User: How does this starting nanobody sit on TsaB, the dimerization subunit of the tRNA threonylcarbamoyltransferase complex from Candidatus Levybacteria?

Target: MRNLLIIDTSDNKTIKIALEIDGRKEIVISDSKKLKSQTCLITIKQILEKKNLKPEDLSEIKVNKGPGSFTGLRVGISIANTFSHFLKIPVNGRKIGEIEEPVYN

Nanobody: QVQLVESGGGLVQPGGSLRLSCAASGSFSGINIMGWYRQAPGEQRESVASMNRGGFTYYADSVKGRFTISRDNAKNTVALQMNSLKPEDTAVYYCHAWVLGRGGAYDYWGQGTQVTVSS

Computed backbone of the complex, before any changes:
Amino acid sequence: MRNLLIIDTSDNKTIKIALEIDGRKEIVISDSKKLKSQTCLITIKQILEKKNLKPEDLSEIKVNKGPGSFTGLRVGISIANTFSHFLKIPVNGRKIGEIEEPVYN
Amino acid sequence: QVQLVESGGGLVQPGGSLRLSCAASGSFSGINIMGWYRQAPGEQRESVASMNRGGFTYYADSVKGRFTISRDNAKNTVALQMNSLKPEDTAVYYCHAWVLGRGGAYDYWGQGTQVTVSS
């Protein structure tokens, strides 16, 4: 079963999270206000719970690496790299153990 | 590739209404999120309203209750009904499309339409 988590924190005000389960997509937009990391993690937890999935059920992660908001990009990429490390799954199709880095501007 | 064309901007008095429209064209299987951003002089571009294909909506706190987003998935259009306009709503409004693709998510932007709320 292919379970893809998509993280997009490139915008300075909103967080977009998508979950693709065997090609079907669920998308949530959240207002990040001032707690972007916490909001991102809570949104990921909620979208997984809605589909009765645990983080261990994820097969890969895609994250928007930019260009975009400097602070916002770092939040999403840091979360994606952390999930990749602990779950042993790729980020943006990279080899397991290779981290993703932001493109500013 | 997605091209976005906005229309409907203009000059209006405080308390007035405007309706913005945006049409998407190009080569795509579907647009996952369509919405509106705005940018006032000297400010960063900010999200105003967005809608996914399933009808889920986001509104900035500053526009809740006054603005209504709608979209037609078949025509790939999005509209923003702006009521009870305030001088603070003066900005260039940009249509935005967010598309999930093979390499991740992609943002597409319109050229912008000016909205001016002034006595």
């Amino acid at each position: 079963m292919r379970n893809l988590l998509i993280i997009d924190t490139s915008d300075n005000k909103t967080i977009k999270i998508a979950l693709e389960i065997d090609g079907r997509k669920e998308i949530v937009i959240s207002d990040s206000k001032k707690l972007k990391s916490q909001t991102c993690l809570i949104t990921i937890k909620q979208i997984l719970e809605k589909k009765n999935l645990k983080p261990e059920d994820l097969s890969e992660i895609k994250v928007n690496k930019g260009p975009g908001s400097f602070t916002g990009l770092r939040v999403g990429i840091s979360i994606a790299n952390t999930f990749s490390h602990f779950l042993k799954i790729p980020v943006n199709g990279r080899k397991i153990g290779e981290i993703e880095e932001p493109v500013y501007n | 590739q997605v091209q976005l064309v906005e229309s409907g901007g203009g000059l209006v008095q405080p308390g007035g209404s405007l309706r913005l429209s945006c049409a998407a064209s190009g080569s795509f299987s579907g647009i996952n999120i369509m919405g509106w951003y705005r940018q006032a002089p000297g400010e960063q571009r900010e999200s105003v309203a967005s809608m996914n294909r399933g009808g889920f909506t986001y509104y900035a706190d500053s526009v809740k209750g006054r603005f209504t987003i709608s979209r037609d998935n078949a025509k790939n259009t999005v509209a923003l009904q702006m009521n009870s306009l305030k001088p603070e709503d003066t900005a260039v409004y940009y249509c935005h499309a967010w598309v999930l693709g093979r390499g991740g998510a992609y943002d597409y932007w319109g050229q912008g339409t000016q909205v001016t709320v002034s006595s």

Advisor: It lies across the target's strands. With each chain numbered sequentially, binder I33, Y58, W98 and L100 cover a largely hydrophobic patch including target I6, A18, I27 and I29. Binder Y37 and W98 hydrogen-bond to target K16 and D8, respectively. All structures and effects here come from comparing computed models, not from measurement.

User: What does swapping S to G at position 29 do?

Advisor: Binder S29, in CDR1, has no stable target contact. The variant scores about level with the start, which remains the incumbent, or best design so far. Glycine makes no lasting contact either.

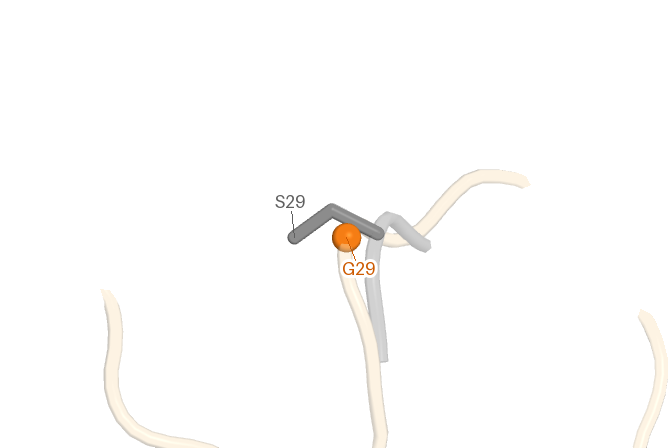
S to G at position 29, with the old side chain gray and the new orange; target residues, blue elsewhere, are too distant to draw. Only one of the repeated predictions is pictured each time, with dashes for its possible hydrogen bonds; the description keeps to bonds found in a majority of the models.

User: And L to V at position 100?

Advisor: This CDR3 leucine rests on target I6, A18, K25 and I27. Predicted affinity increases, making this the incumbent. Valine keeps I6 and K25, while binder W98 trades target I27 for A18. A shorter side chain may let the loop settle better.

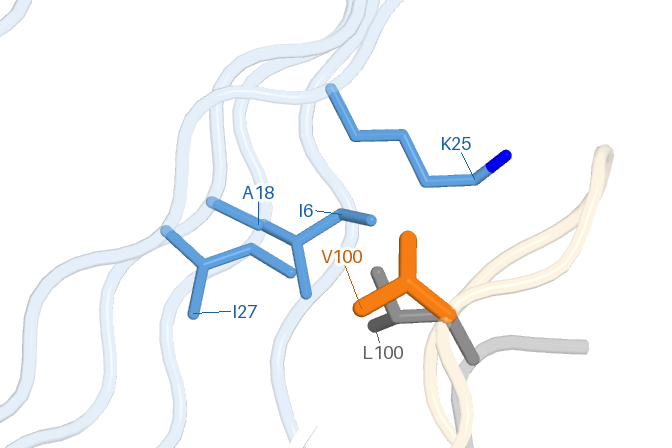
L to V at position 100, beside target I6, A18, K25 and I27.

User: What about F to W at position 56?

Advisor: F56, in CDR2, lies against target I29. The variant scores far below the incumbent and has no reliable docking position. The larger indole may not fit there.

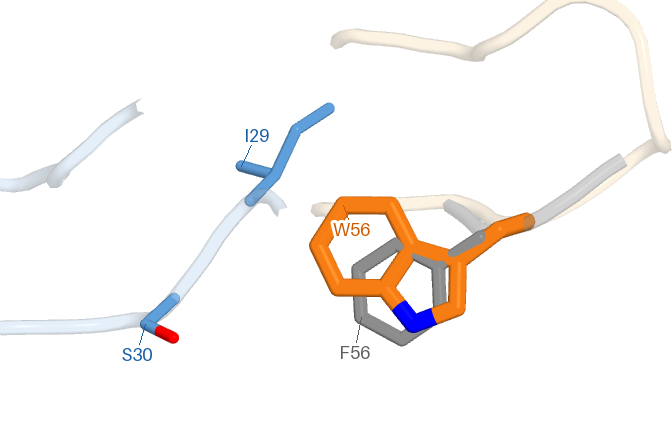
F to W at position 56, overlaid on the earlier pose near target I29 and S30.

User: Suppose one step combines Y to D at position 58 and A to S at position 105?

Advisor: CDR2's Y58 covers target T14, I29 and D31, and CDR3's A105 grazes target I6. The predicted effect is strongly negative, leaving the placement uncertain. Aspartate could repel D31, and serine adds polarity beside I6, but neither swap is isolated.

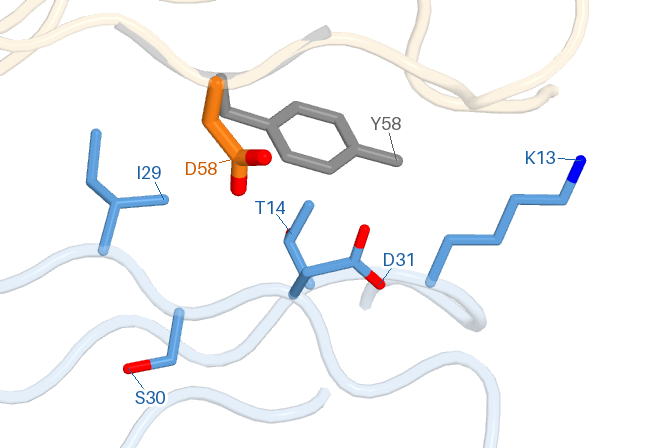
Y to D at position 58, overlaid on the earlier pose near target K13, T14, I29, S30 and D31.

User: How does G to W at position 103 fare?

Advisor: This CDR3 glycine just brushes target K62. Tryptophan comes out far behind in the prediction, with no dependable arrangement. The loop may lack room for it.

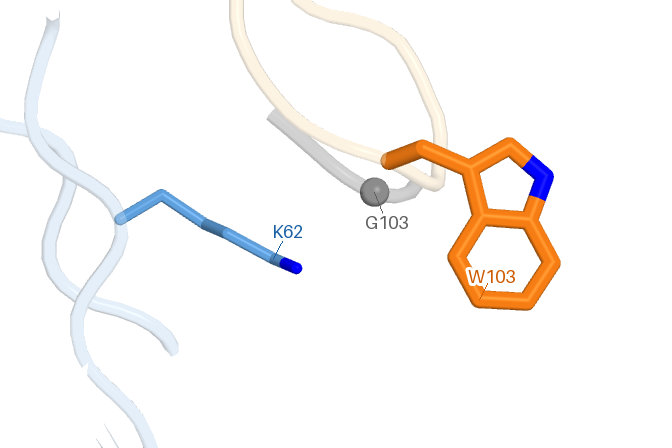
G to W at position 103, beside target K62.

User: And G to V at position 103?

Advisor: Starting from that same light contact, the variant is predicted to bind more weakly. Valine still brushes target K62, but binder F56 loses target I29. Perhaps the loop needs glycine's flexibility.

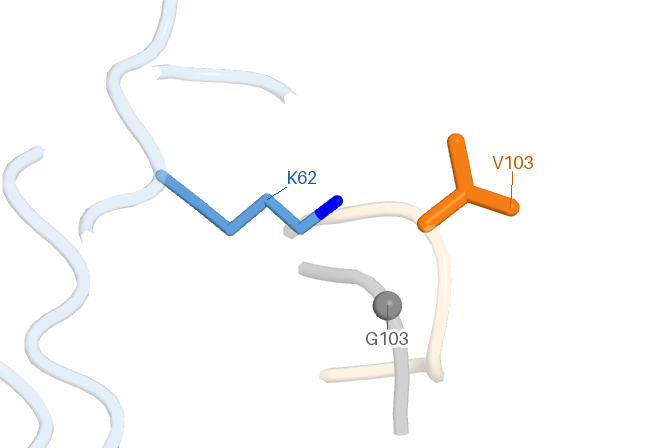
G to V at position 103, beside target K62.

User: What about F to L at position 56 with V to W at position 100?

Advisor: Binder F56 contacts target I29, and V100 contacts target I6 and K25. Predicted affinity decreases sharply, and no trustworthy complex emerges. Lost aromatic packing at 56 or crowding at 100 could be responsible.

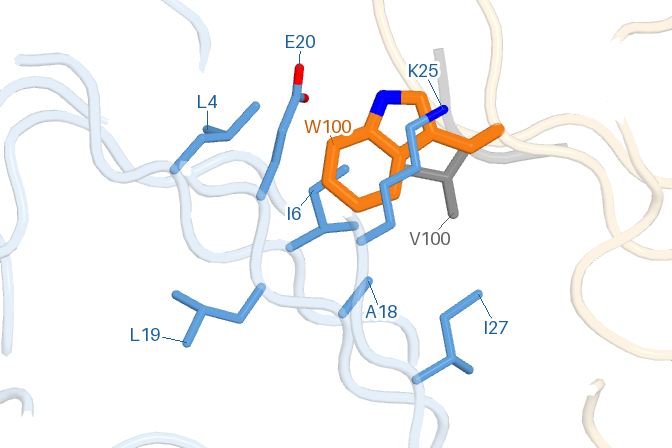
V to W at position 100, among target L4, I6, A18, L19, E20, K25 and I27.

User: What happens with D to F at position 107?

Advisor: CDR3's D107 sits near the like-charged target D8 and hydrogen-bonds to target N64. The swap scores far below the incumbent, with its docking unresolved. Removing repulsion apparently cannot compensate for putting a bulky ring, unable to make that bond, in a polar spot.

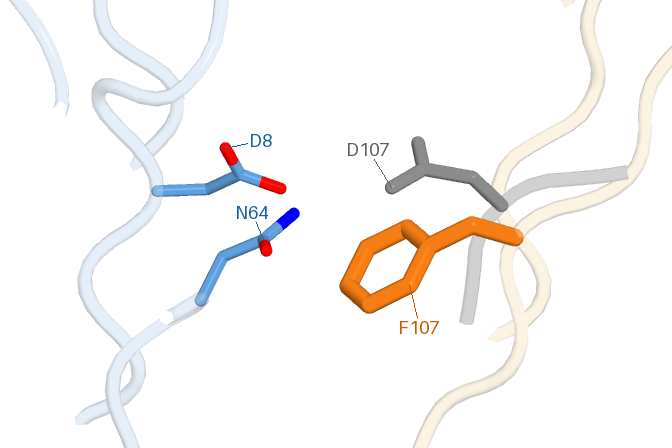
D to F at position 107, overlaid on the earlier pose near target D8 and N64.

User: And R to G at position 102?

Advisor: In the incumbent, this CDR3 arginine skims target R2. Glycine comes out ahead in the prediction and is carried forward. It has no stable contact itself, but binder W98 and V100 gain target I27. V100 loses target I6, and binder Y37 and D107 lose hydrogen bonds to target K16 and N64. Less charge repulsion or a freer loop may outweigh those losses.

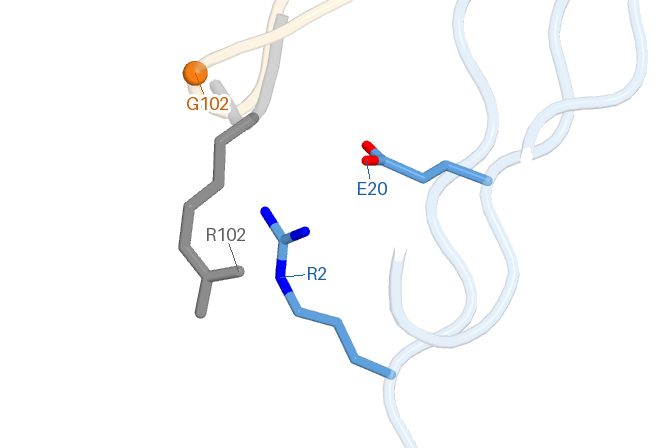
R to G at position 102, near target R2 and E20.

User: What does G to A at position 103 do?

Advisor: G103's backbone now hydrogen-bonds to target K62. The predicted effect is negative. Alanine only grazes K62, and binder V100 loses target A18, although the bonds to target K16 and N64 return. All three replacements suggest that this loop position prefers no side chain.

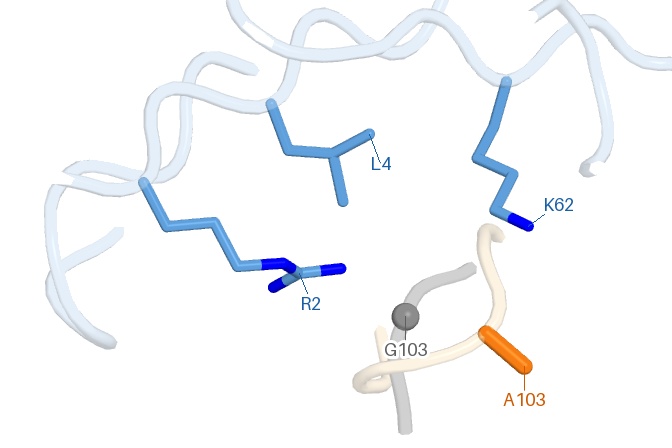
G to A at position 103, near target R2, L4 and K62.

User: How about N to V at position 32?

Advisor: N32, in CDR1, leans on target I27. The variant is predicted to bind much more weakly, and its position is uncertain. The contacts don't explain why a hydrophobic residue fares poorly beside isoleucine.

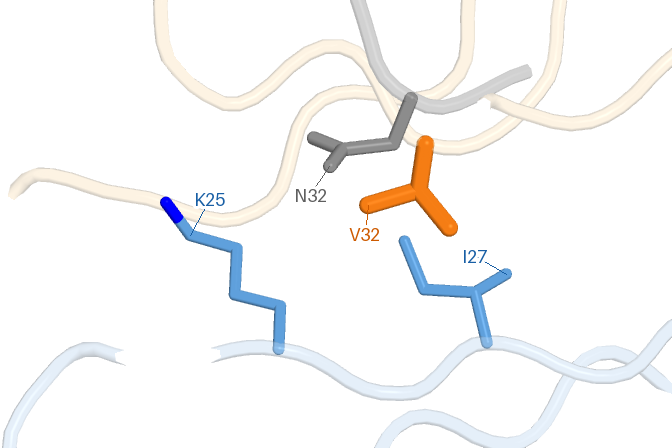
N to V at position 32, overlaid on the earlier pose near target K25 and I27.

User: And S to D at position 50?

Advisor: This CDR2 serine lightly touches target I29. Predicted affinity decreases steeply, with no convincing fit. Burying a charge beside I29 is probably costly.

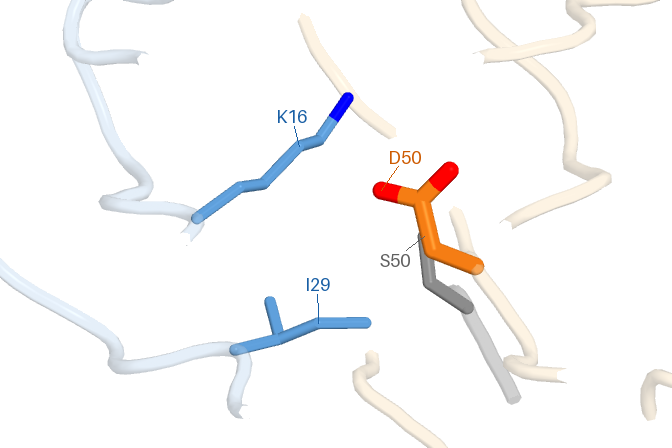
S to D at position 50, near target K16 and I29.

User: What about S to I at position 50?

Advisor: Again the swap replaces a serine at the edge of target I29. It scores above the incumbent and takes its place. Isoleucine lightly touches target D11, T14 and I29, plausibly filling a gap. Binder D107 regains its bond to target N64, and binder D61 no longer sits near the like-charged target D31, though binder I33 and W98 lose target I27.

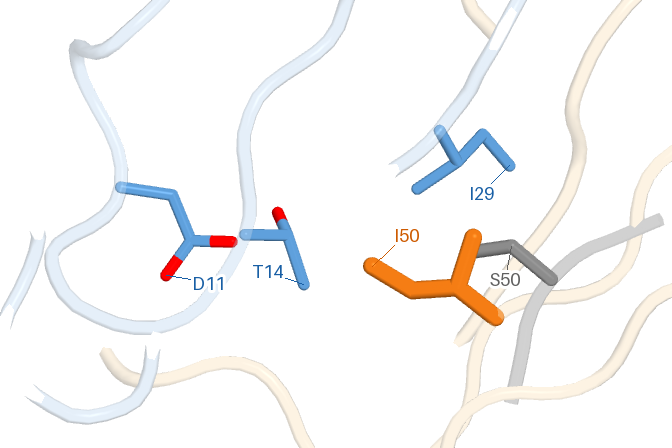
S to I at position 50, near target D11, T14 and I29.

User: Suppose I to T at position 50 comes with N to W at position 52?

Advisor: Binder I50 has those light contacts, and CDR2's N52 grazes target I29. The pair comes out far behind in the prediction, without a credible placement. Threonine offers less hydrophobic surface and tryptophan may crowd the strand, but their effects cannot be separated.

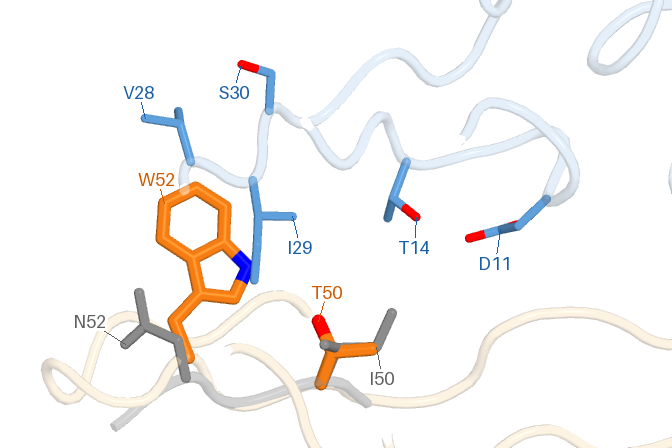
I to T at position 50 and N to W at position 52, overlaid on the earlier pose near target D11, T14, V28, I29 and S30.

User: What does V to I at position 100 give?

Advisor: V100 now rests on target A18, K25 and I27, with a backbone hydrogen bond to K25. Predicted affinity decreases. Isoleucine reaches target I6 but loses A18 and that bond. Binder W98 also loses A18, and G103 its bond to target K62. As with leucine, one extra carbon may displace the loop.

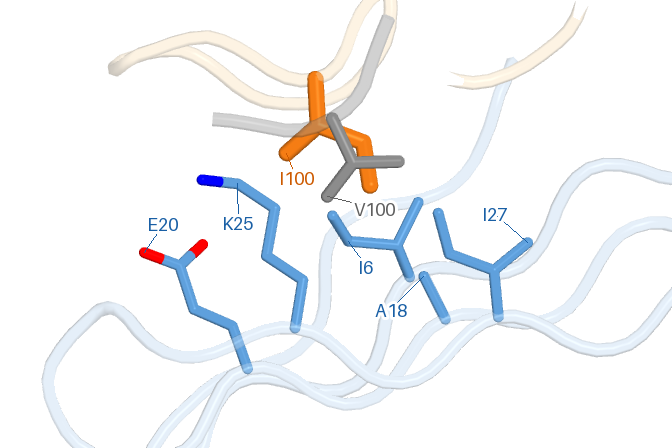
V to I at position 100, among target I6, A18, E20, K25 and I27.

User: And N to W at position 32?

Advisor: The incumbent's N32 still lies on target I27. The predicted effect is strongly negative. Tryptophan instead contacts target I6, A18, E20 and K25, and binder G103 loses its bond to target K62. Despite added packing by binder I33, I50 and W98, the ring seems to intrude where CDR3 sits.

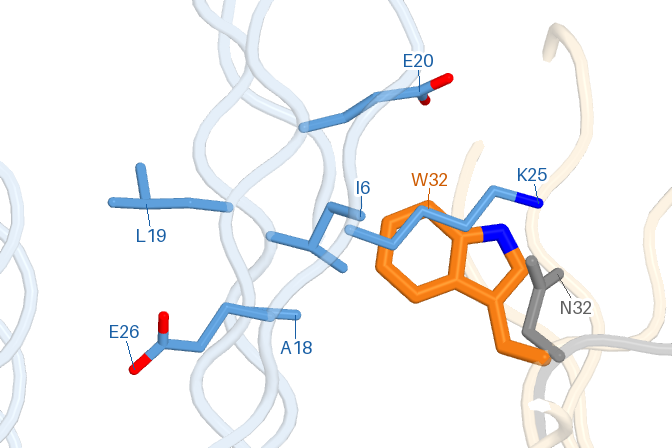
N to W at position 32, with the old binder overlaid on the new pose near target I6, A18, L19, E20, K25 and E26.

User: What about N to D at position 32 with Y to I at position 58?

Advisor: Binder N32 touches target I27, while Y58 now covers target K13, T14 and D31. The pair is predicted to bind more tightly and becomes the incumbent. D32 keeps I27 and forms a salt bridge with target K25. I58 contacts target T14, I29, S30 and D31. Binder I50 and W98 settle against target I29 and I27, respectively, and binder Y37 hydrogen-bonds to target D11. Charge pairing and closer packing may both help, though neither swap is tested alone.

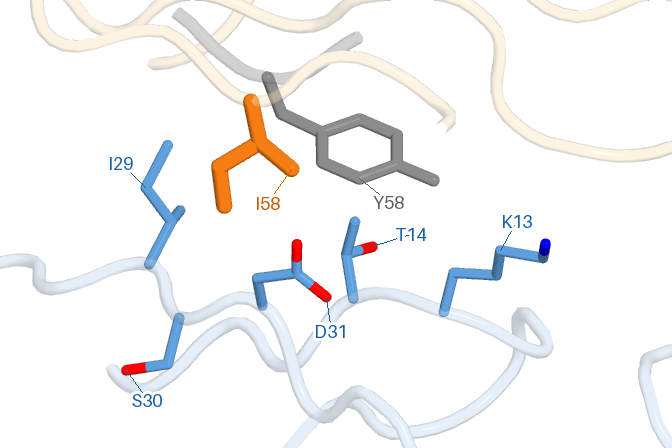
Y to I at position 58, among target K13, T14, I29, S30 and D31.

User: Which design is best overall?

Advisor: That incumbent, carrying D32, I50, I58, V100 and G102. It scores far above the start, with a confidently modelled interface.

Final design: QVQLVESGGGLVQPGGSLRLSCAASGSFSGIDIMGWYRQAPGEQRESVAIMNRGGFTIYADSVKGRFTISRDNAKNTVALQMNSLKPEDTAVYYCHAWVVGGGGAYDYWGQGTQVTVSS

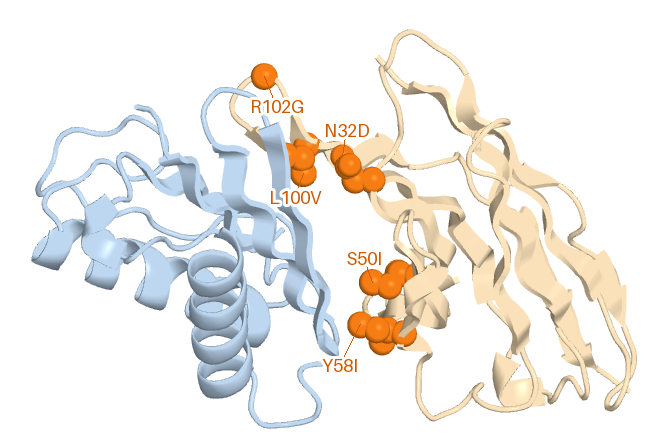
The final complex, with the target pale blue, the binder pale orange and changed side chains as orange spheres.

User: So what does this target want from a binder?

Advisor: The predictions favor closely fitted hydrophobic cover for its strands. Binder I33, I50, F56 and I58 surround target I29, while W98 and a compact V100 cover target A18 and I27. W98 and A105 also reach target I6.

Around that core, they favor polar partners: binder D32 for target K25, Y37 for target D11 and K16, W98 for target D8, and D107 for target N64. Glycine suits binder positions 102 and 103, with the latter's backbone bonding to target E20 and K62.

They disfavor tryptophan at binder position 32 or 56, valine at 32, aspartate at 50, phenylalanine at 107, anything larger than valine among the residues tried at 100, and every side chain tried at 103.